# Substitutions in a nanobody modelled against the PH domain of Ras GTPase-activating protein 1

The target was the pleckstrin homology (PH) domain of bovine Ras GTPase-activating protein 1. The site lay mostly on β-strands and included a lysine-rich stretch, a strand bearing several aromatic residues and a partly hydrophobic loop.

Target sequence: NIVKKGYLLKKGKGKRWKNLYFILEGSDAQLIYFESEKRATKPKGLIDLSVCSVYVVHDSLFGRPNCFQIVVQHFSEEHYIFYFAGETPEQAEDWMKGLQAFCN

Starting nanobody (VHH) sequence, 119 residues: QVQLQESGGGLVQAGGSLRLSCAASGFTVSELYMGWYRQAPGKEREFVAAIFVDGSTVYADSVKGRFTISRDNAKNTVYLQMNSLKPEDTAVYYCAAADDSDDAWRFYWGQGTQVTVSS

Folding the sequences together gives this model.
């Protein structure tokens, strides 16, 4: 079942931020993302929320406000971090609340 | 193996200057995102400045115009020039490197160097 869907900024390589289409799938606790809603036939990626934690980014880690992160901790103490940003604080908060319901 | 070693911290009076250095080994500083972060007691670590692989830079609003990040590829070292220091700049300063990608980022951290700005 789909819990939440919509566009959100995701951190890419370098200074790049990508406006990607996300689907929060509740049955498998997955955040699936696509290049756009129109191209939602092949995912660009997937994050398994059952092995992740979601945190507010309290500073401007990349010089951008309204950021949050998903931390993956199951790789032998290595930390892989996915970064996101809302266009507004409210958008970021709404996504975080939805995601936190499925994390750890 | 990636290693980062900060140096150059110390005690300085308000209005003064310090230059921090971050010597890197296990990689070339031009190949990764390099950044400076700081953490004051009782606060979360916060972003200060970064230099990207392409050489472009970003600064926190609180330090713009006062701090300058740079790198010296020949010495495999990143610098933070801190001018017009304020007591609010007091913190442990950490050098960071990140293996950036379109999906996830992996951060490596130094041990930190203390900067104390007295009034």
């Amino acid at each position: 079942n789909i819990v939440k869907k919509g566009y959100l900024l995701k951190k890419g390589k370098g200074k790049r931020w990508k406006n990607l289409y996300f689907i929060l799938e509740g049955s498998d606790a997955q955040l699936i993302y696509f290049e756009s809603e129109k191209r939602a036939t092949k995912p660009k990626g997937l994050i398994d929320l059952s092995v992740c934690s979601v945190y507010v980014v309290h500073d401007s880690l990349f010089g951008r406000p309204n950021c949050f992160q998903i931390v993956v901790q199951h790789f032998s103490e290595e930390h892989y971090i996915f970064y996101f940003a809302g266009e507004t604080p409210e958008q970021a908060e709404d996504w975080m609340k939805g995601l936190q319901a499925f994390c750890n | 193996q990636v290693q980062l070693q900060e140096s150059g911290g110390g005690l300085v009076q308000a209005g003064g200057s310090l230059r921090l250095s971050c010597a890197a080994s296990g990689f070339t500083v031009s190949e990764l995102y390099m950044g400076w972060y700081r953490q004051a007691p009782g606060k979360e670590r916060e972003f200060v400045a970064a230099i990207f692989v392409d050489g472009s830079t970003v600064y926190a609003d609180s330090v713009k115009g006062r701090f300058t990040i740079s790198r010296d590829n020949a010495k495999n070292t990143v610098y933070l020039q801190m001018n017009s220091l304020k007591p609010e700049d007091t913190a442990v300063y950490y050098c960071a490197a990140a293996d950036d990608s379109d999906d996830a980022w992996r951060f490596y951290w130094g041990q930190g160097t203390q900067v104390t700005v007295s009034s």

All structures and effects of substitutions were computed rather than measured. Each variant was made from, and compared with, the best design so far. Residues are numbered sequentially along each chain, not by an antibody scheme, and CDR denotes a complementarity-determining region of the binder.

## 1. Valine 58 to threonine

Binder Val58, in CDR2, only grazed target Lys15. The predicted effect of threonine on binding was an improvement, and the substitution was carried forward.

Thr58 packed against target Leu61 and hydrogen-bonded to its backbone, while binder Arg106 gained a hydrogen bond to target Tyr80. Threonine resembles valine in shape, so the benefit probably came from its hydroxyl group.

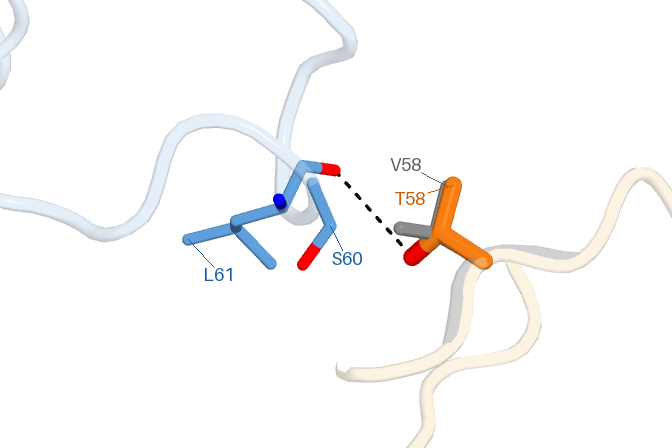
Valine 58 (gray) to threonine (orange) beside target Ser60 and Leu61 (blue), with the old binder laid onto the new pose. Dashes in these pictures mark polar contacts in a single prediction; the text goes by what most predictions agree on, which may be fewer bonds.

## 2. Aspartate 54 to serine

Asp54 of CDR2 formed a salt bridge with target Lys15. Serine was predicted to destabilize the complex greatly, and Asp54 was retained.

The variant could not be placed reliably on the target. A short, neutral side chain presumably could not replace the charge pairing with the lysine.

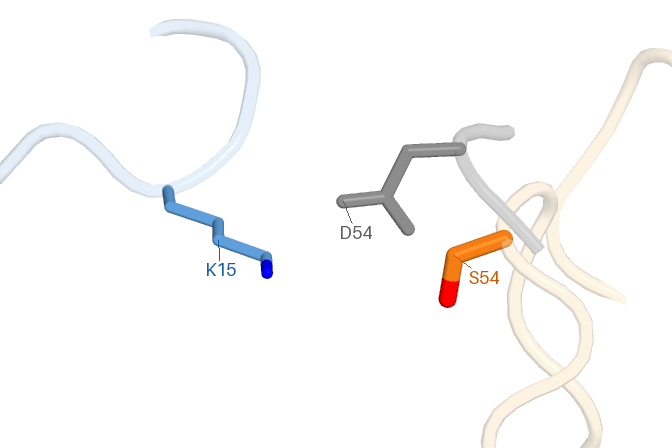
Aspartate 54 to serine, with target Lys15.

## 3. Serine 101 to glycine

Ser101 of CDR3 shared a main-chain hydrogen bond with target Lys13. With glycine here, the nanobody was expected to be a looser partner, and the variant was set aside.

Gly101 only brushed target Gly12 and Lys13. Nearby polar contacts rearranged, with binder Asp103 gaining a salt bridge to target Lys10, while binder Phe52 and Asp100 lost their packing on target Phe62 and Lys13, respectively. The flexibility of glycine may have unsettled the loop.

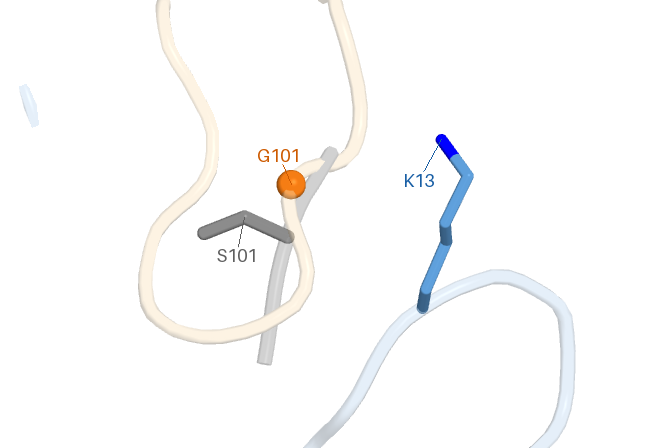
Serine 101 to glycine, with target Lys13.

## 4. Serine 56 to aspartate

Ser56 of CDR2 made marginal contact with target Lys15. The computed effect of aspartate was an improvement in binding, and this variant became the best design so far.

Asp56 formed a salt bridge with Lys15. The carboxylate probably turned a position that was merely near the positive charge into one attracted to it.

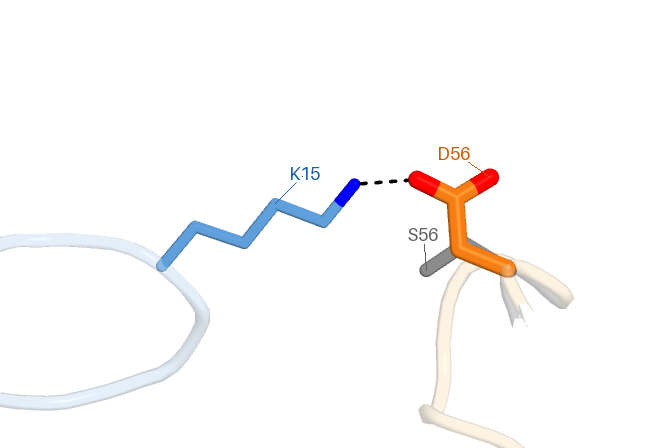
Serine 56 to aspartate, with target Lys15.

## 5. Threonine 58 to serine

Thr58 of CDR2 lay against target Leu61 and hydrogen-bonded to its backbone. Serine left the modelled stability of the complex about the same, and threonine was kept.

Ser58 preserved these contacts and also bonded to the backbone of target Ser60, while binder Phe47 gained packing against target His58. Together with the valine result, this suggested that the hydroxyl mattered more than the methyl group.

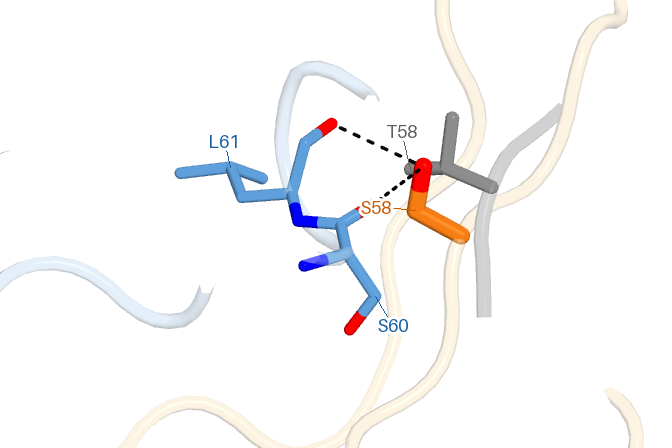
Threonine 58 to serine, with target Ser60 and Leu61.

## 6. Phenylalanine 107 to leucine

Phe107 of CDR3 rested on target Ile81 and Tyr83 and shared a main-chain hydrogen bond with target His79. Leucine was predicted to make the nanobody a far looser partner and was not adopted.

No dependable bound structure emerged. Leucine is hydrophobic too, but probably lacked the broad, flat surface needed to cover these strand residues.

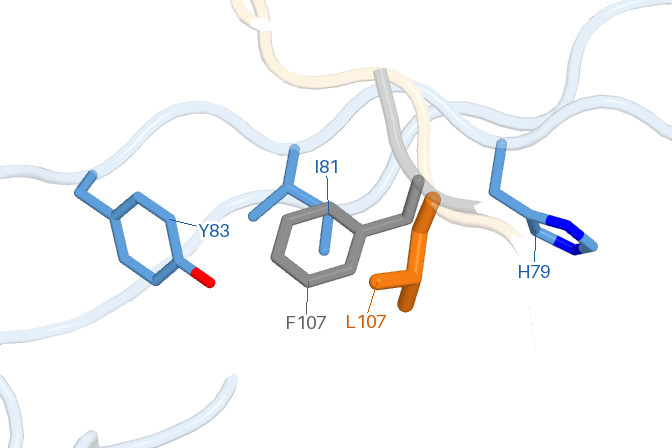
Phenylalanine 107 to leucine, with target His79, Ile81 and Tyr83.

## 7. Aspartate 56 to proline

Asp56 of CDR2 was paired with the charge of target Lys15. The effect of proline was a large reduction in predicted binding, so aspartate stayed.

The binding geometry was uncertain. Because the earlier designs had docked with a neutral serine here, the lost charge was probably only part of the cause; proline also restricts the backbone and may have distorted CDR2.

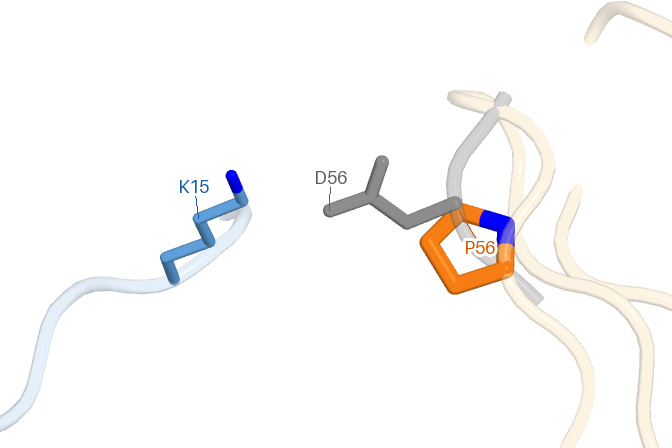
Aspartate 56 to proline, with target Lys15.

## 8. Tryptophan 105 to serine

Trp105 of CDR3 packed against target Lys11, Phe62 and Tyr83, hydrogen-bonded to the backbone of Gly12 and paired its main chain with that of Ile81. Serine strongly destabilized the modelled complex and was discarded.

The variant had no well-defined placement. The indole ring had linked the basic stretch, the hydrophobic loop and the aromatic strand, a span that serine was presumably much too small to fill.

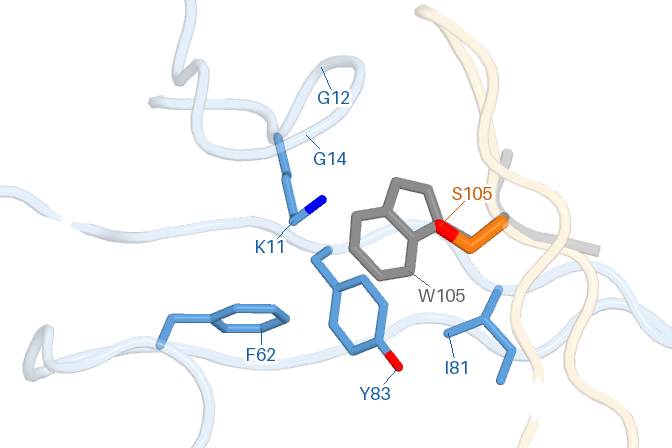
Tryptophan 105 to serine, with target Lys11, Gly12, Gly14, Phe62, Ile81 and Tyr83.

## 9. Aspartate 103 to glutamate

Asp103 of CDR3 hydrogen-bonded to target Tyr33 and, through its own backbone, to target Lys10. The target was expected to find the glutamate variant a looser partner, and Asp103 remained.

Glu103 made the same bonds, so the contacts did not explain the decline. A longer, more flexible side chain may have been costlier to hold in place.

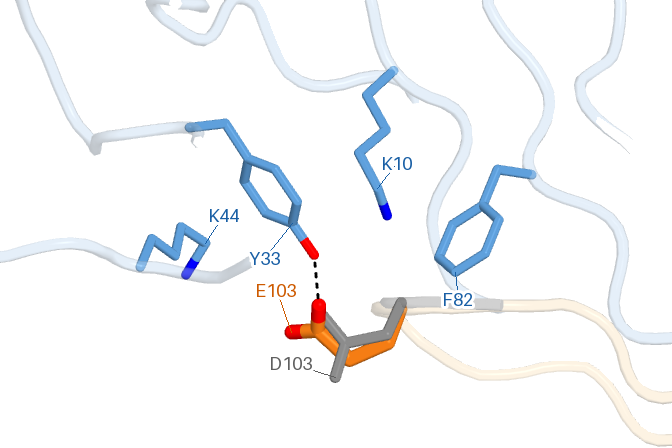
Aspartate 103 to glutamate, with target Lys10, Tyr33, Lys44 and Phe82.

## 10. Phenylalanine 52 to methionine

Phe52 of CDR2 sat against target Phe62. Judged against the best design so far, methionine caused a large reduction in computed binding and was not kept.

Contacts could not be assigned with confidence. A flexible thioether probably matched the target's hydrophobic loop less well than the rigid phenyl ring had.

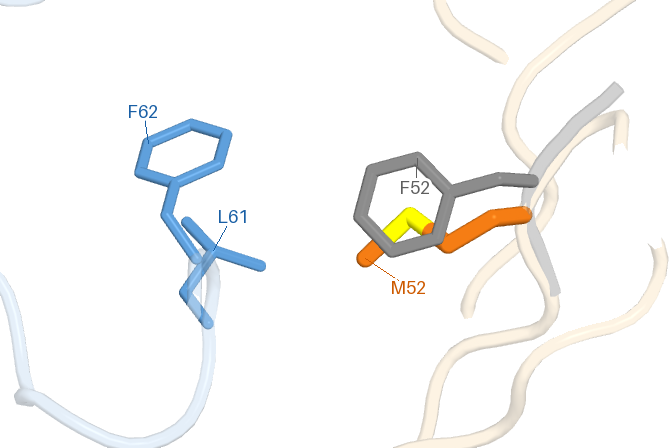
Phenylalanine 52 to methionine, with target Leu61 and Phe62.

## 11. Aspartate 100 to glutamate

Asp100 of CDR3 packed against target Lys13, formed a salt bridge with it and hydrogen-bonded to the backbone of target Gly14. Glutamate was predicted to stabilize the complex greatly, and it joined Thr58 and Asp56 in the best design so far.

Glu100 kept the packing and the hydrogen bond but not the salt bridge, and binder Asp102 lost its salt bridge to target Lys18. These contacts did not account for the gain, although the extra reach may have let CDR3 sit with less strain.

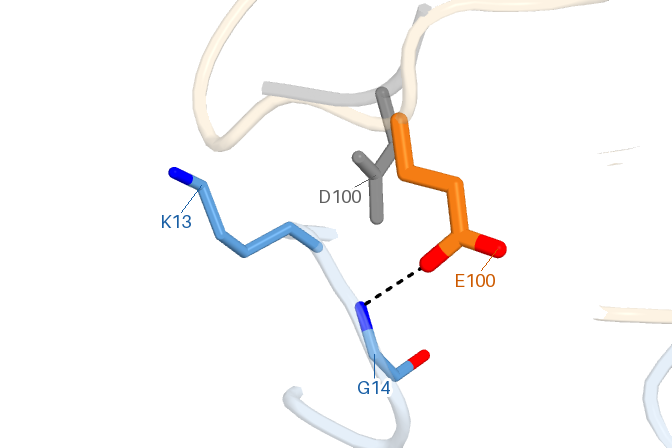
Aspartate 100 to glutamate, with target Lys13 and Gly14.

## 12. Tyrosine 33 to arginine

The binder's own Tyr33, in CDR1, leaned on target Leu61. With arginine, the nanobody was modelled as a far looser partner, so tyrosine was retained.

No reliable docking was obtained. Loss of the tyrosine's packing was a plausible cause, perhaps compounded by placing a positive charge beside a hydrophobic residue in an already basic site.

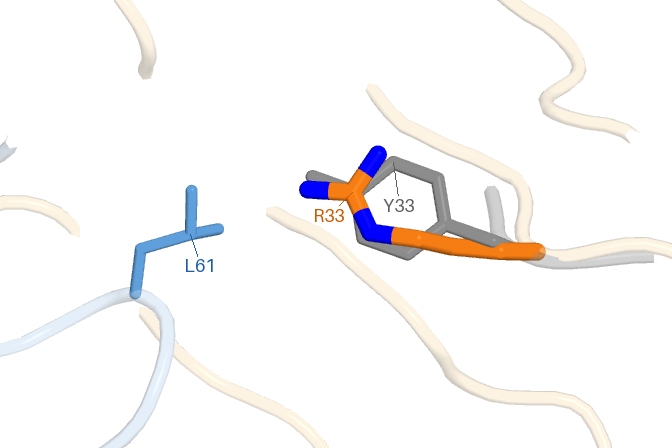
Binder tyrosine 33 to arginine, with target Leu61.

## 13. Phenylalanine 52 to tryptophan

In the best design so far, Phe52 of CDR2 contacted both Leu61 and Phe62 of the target. The predicted effect of tryptophan was a large reduction in binding, and the variant was dropped.

Trp52 packed only against Phe62, and binder Thr58 lost its hydrogen bond and packing with Leu61. The larger ring may have pushed CDR2 off this loop. Taken with methionine, the result pointed to a need for phenylalanine's particular size and shape.

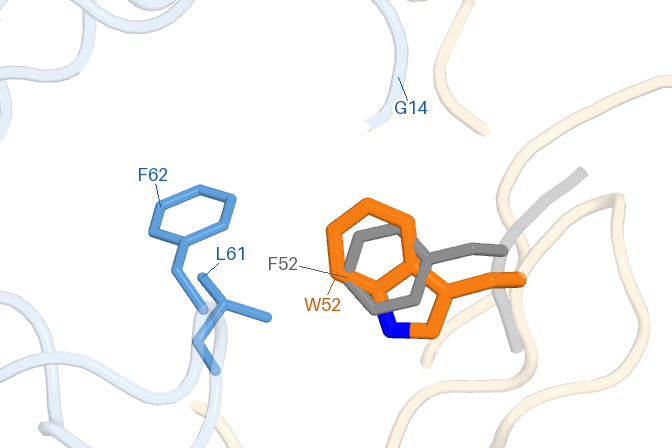
Phenylalanine 52 to tryptophan, with target Gly14, Leu61 and Phe62.

## 14. Aspartate 102 to isoleucine

Asp102 of CDR3 formed a salt bridge with target Arg16, lay against Gly12 and hydrogen-bonded to the backbone of Lys13, while its own backbone bonded to target Lys10. Isoleucine severely destabilized the computed complex and was not carried forward.

The bound arrangement was left unresolved. A branched, nonpolar side chain can neither pair with arginine nor accept a hydrogen bond, which probably made it unsuitable here.

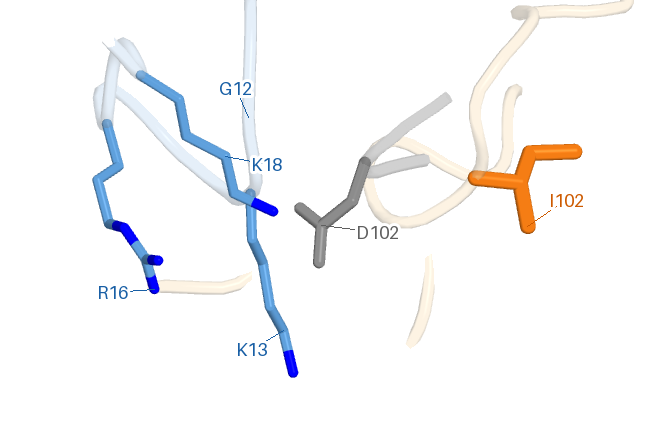
Aspartate 102 to isoleucine, with target Gly12, Lys13, Arg16 and Lys18.

## 15. Arginine 106 to leucine

Arg106 of CDR3 made a salt bridge with target Glu78 and both packed against and hydrogen-bonded to target Tyr80. Leucine was expected to give a looser partner, and arginine stayed.

Leu106 kept only the packing on Tyr80, while binder Asp102 regained its salt bridge to target Lys18. Leucine apparently stood in for the aliphatic stem of arginine but not for its charged tip.

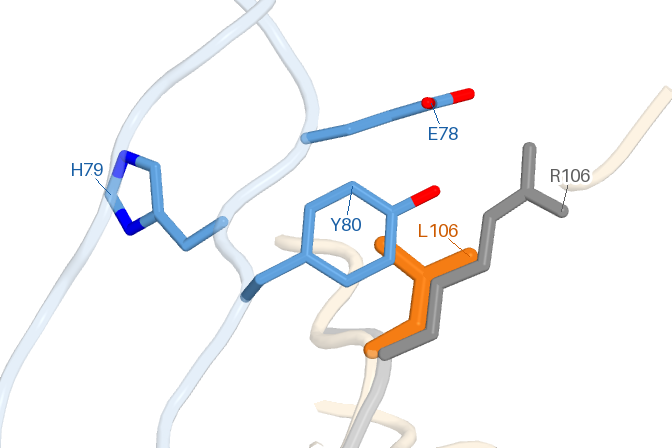
Arginine 106 to leucine, with target Glu78, His79 and Tyr80.

## 16. Tyrosine 33 to histidine

Binder Tyr33 provided the CDR1 contact with target Leu61. The effect of histidine on modelled binding was a large reduction, leaving the best design so far unchanged.

His33 had no persistent target contact. Binder Phe52 lost its packing on target Phe62, binder Asp54 lost its salt bridge to target Lys15, and the Thr58 hydrogen bond moved from target Leu61 to Ser60. New CDR3 contacts, including a Glu100 salt bridge to target Lys11, did not compensate. As arginine had also fared badly, the tyrosine may have served both to cover Leu61 and to position CDR2.

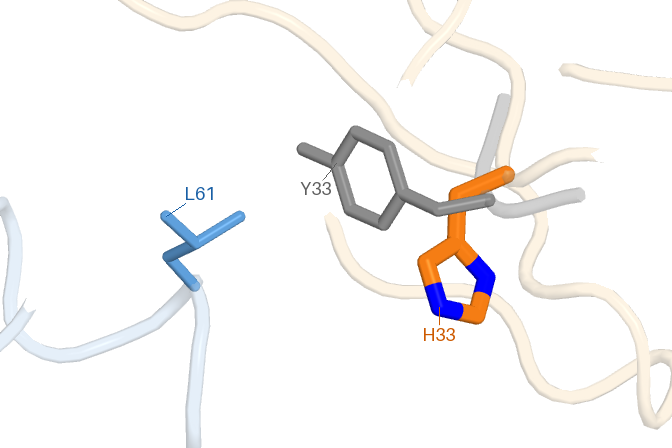
Binder tyrosine 33 to histidine, with target Leu61.

## 17. Serine 101 to aspartate

Ser101 of CDR3 was joined to target Lys13 by a hydrogen bond between their backbones. Aspartate left the predicted stability of the complex essentially unchanged, and serine was kept.

Asp101 only skimmed target Lys11, Gly12 and Lys13, and binder Asp103 gained a salt bridge to target Lys10. Glycine had lost the same backbone bond and gained the same bridge, which supported flexibility as the likelier source of its penalty.

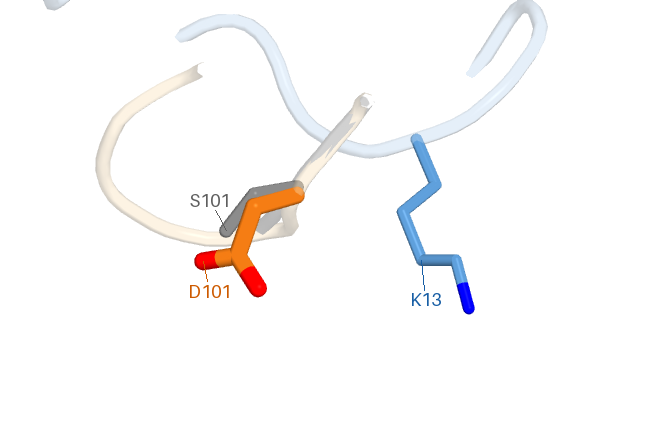
Serine 101 to aspartate, with target Lys13.

## 18. Aspartate 102 to serine

Asp102 of CDR3 engaged target Lys10, Gly12, Lys13 and Arg16. With serine in its place, the nanobody was predicted to be a much looser partner, and the substitution was rejected.

Ser102 made no lasting contact with the target. Binder Glu100 and Ser101 also lost their hold on target Lys13 and Gly14, although binder Asp56 gained packing against target Lys15. The carboxylate therefore seemed to anchor this whole segment of CDR3 in a way that a hydroxyl could not.

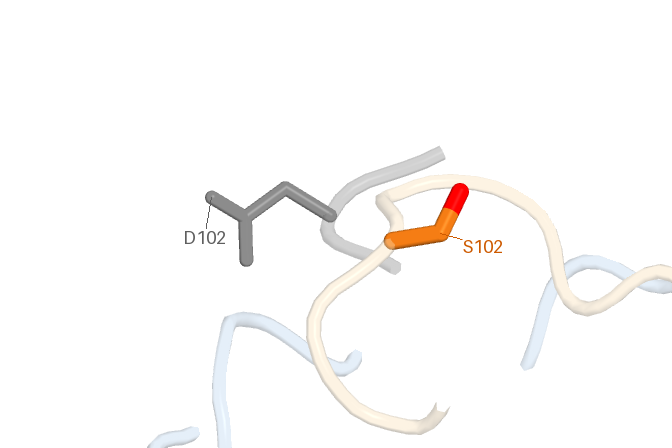
Aspartate 102 to serine, with the old binder laid onto the new pose and no target residue near enough to be drawn.

## 19. Aspartate 102 to tyrosine

Asp102 of CDR3 sat against target Gly12, bonding to target Lys10, Lys13 and Arg16. The computed effect of tyrosine was a large reduction in binding, and aspartate was retained.

No trustworthy complex was obtained. The ring may have crowded the site, but because small, branched and aromatic replacements had all done poorly, the missing carboxylate was the likeliest common cause.

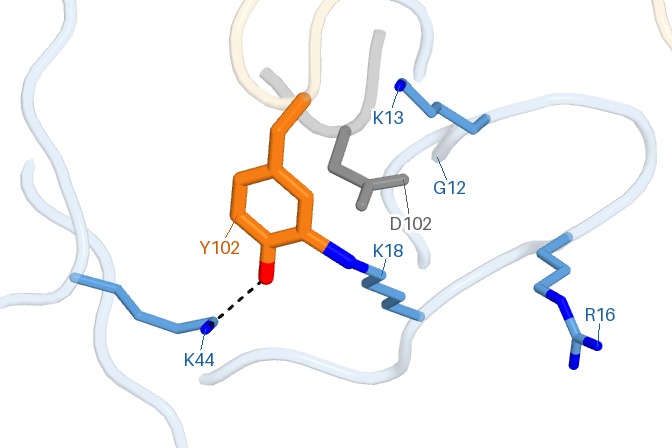
Aspartate 102 to tyrosine, with target Gly12, Lys13, Arg16, Lys18 and Lys44.

## The best design and what the predictions favored

Variant 11 ranked highest, combining valine 58 to threonine, serine 56 to aspartate and aspartate 100 to glutamate. It ranked far above the starting design, and its interface was predicted with confidence.

Final sequence: QVQLQESGGGLVQAGGSLRLSCAASGFTVSELYMGWYRQAPGKEREFVAAIFVDGDTTYADSVKGRFTISRDNAKNTVYLQMNSLKPEDTAVYYCAAADESDDAWRFYWGQGTQVTVSS

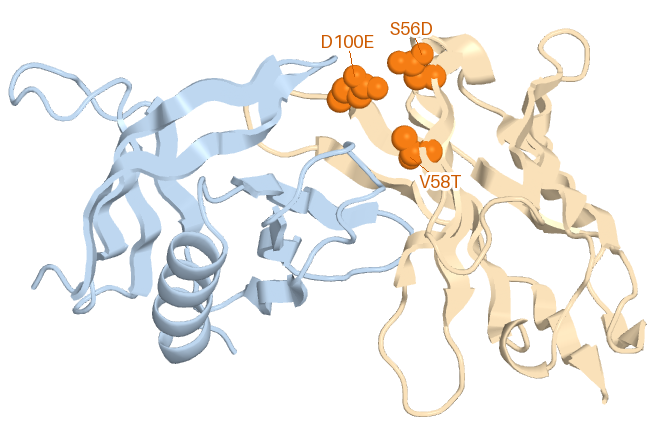
The whole final complex, with the target in pale blue, the binder in pale orange and the side chains that differ from the start as orange spheres.

Opposite the target's basic stretch, from Lys10 to Lys18, the predictions favored acidic binder residues: Asp54 and Asp56 for target Lys15, and Glu100, Asp102 and Asp103 in CDR3. Length mattered as well as charge, with glutamate preferred at position 100 and aspartate at 103. A further acid at 101 brought no benefit.

At the target's Leu61 and Phe62, they favored the rings of binder Tyr33 and Phe52, along with a small hydroxyl-bearing residue at 58. Along the target strand from Glu78 to Tyr83, they favored aromatic Trp105 and Phe107 in the binder, with Arg106 between them to meet target Glu78.

The changes to avoid, on these predictions, were removing the carboxylate at binder position 54 or 102, introducing proline at 56 and replacing the aromatic residues at 33, 52, 105 or 107, where even the conservative exchanges tried were very costly. Glycine at 101, glutamate at 103 and leucine at 106 carried smaller but clear penalties.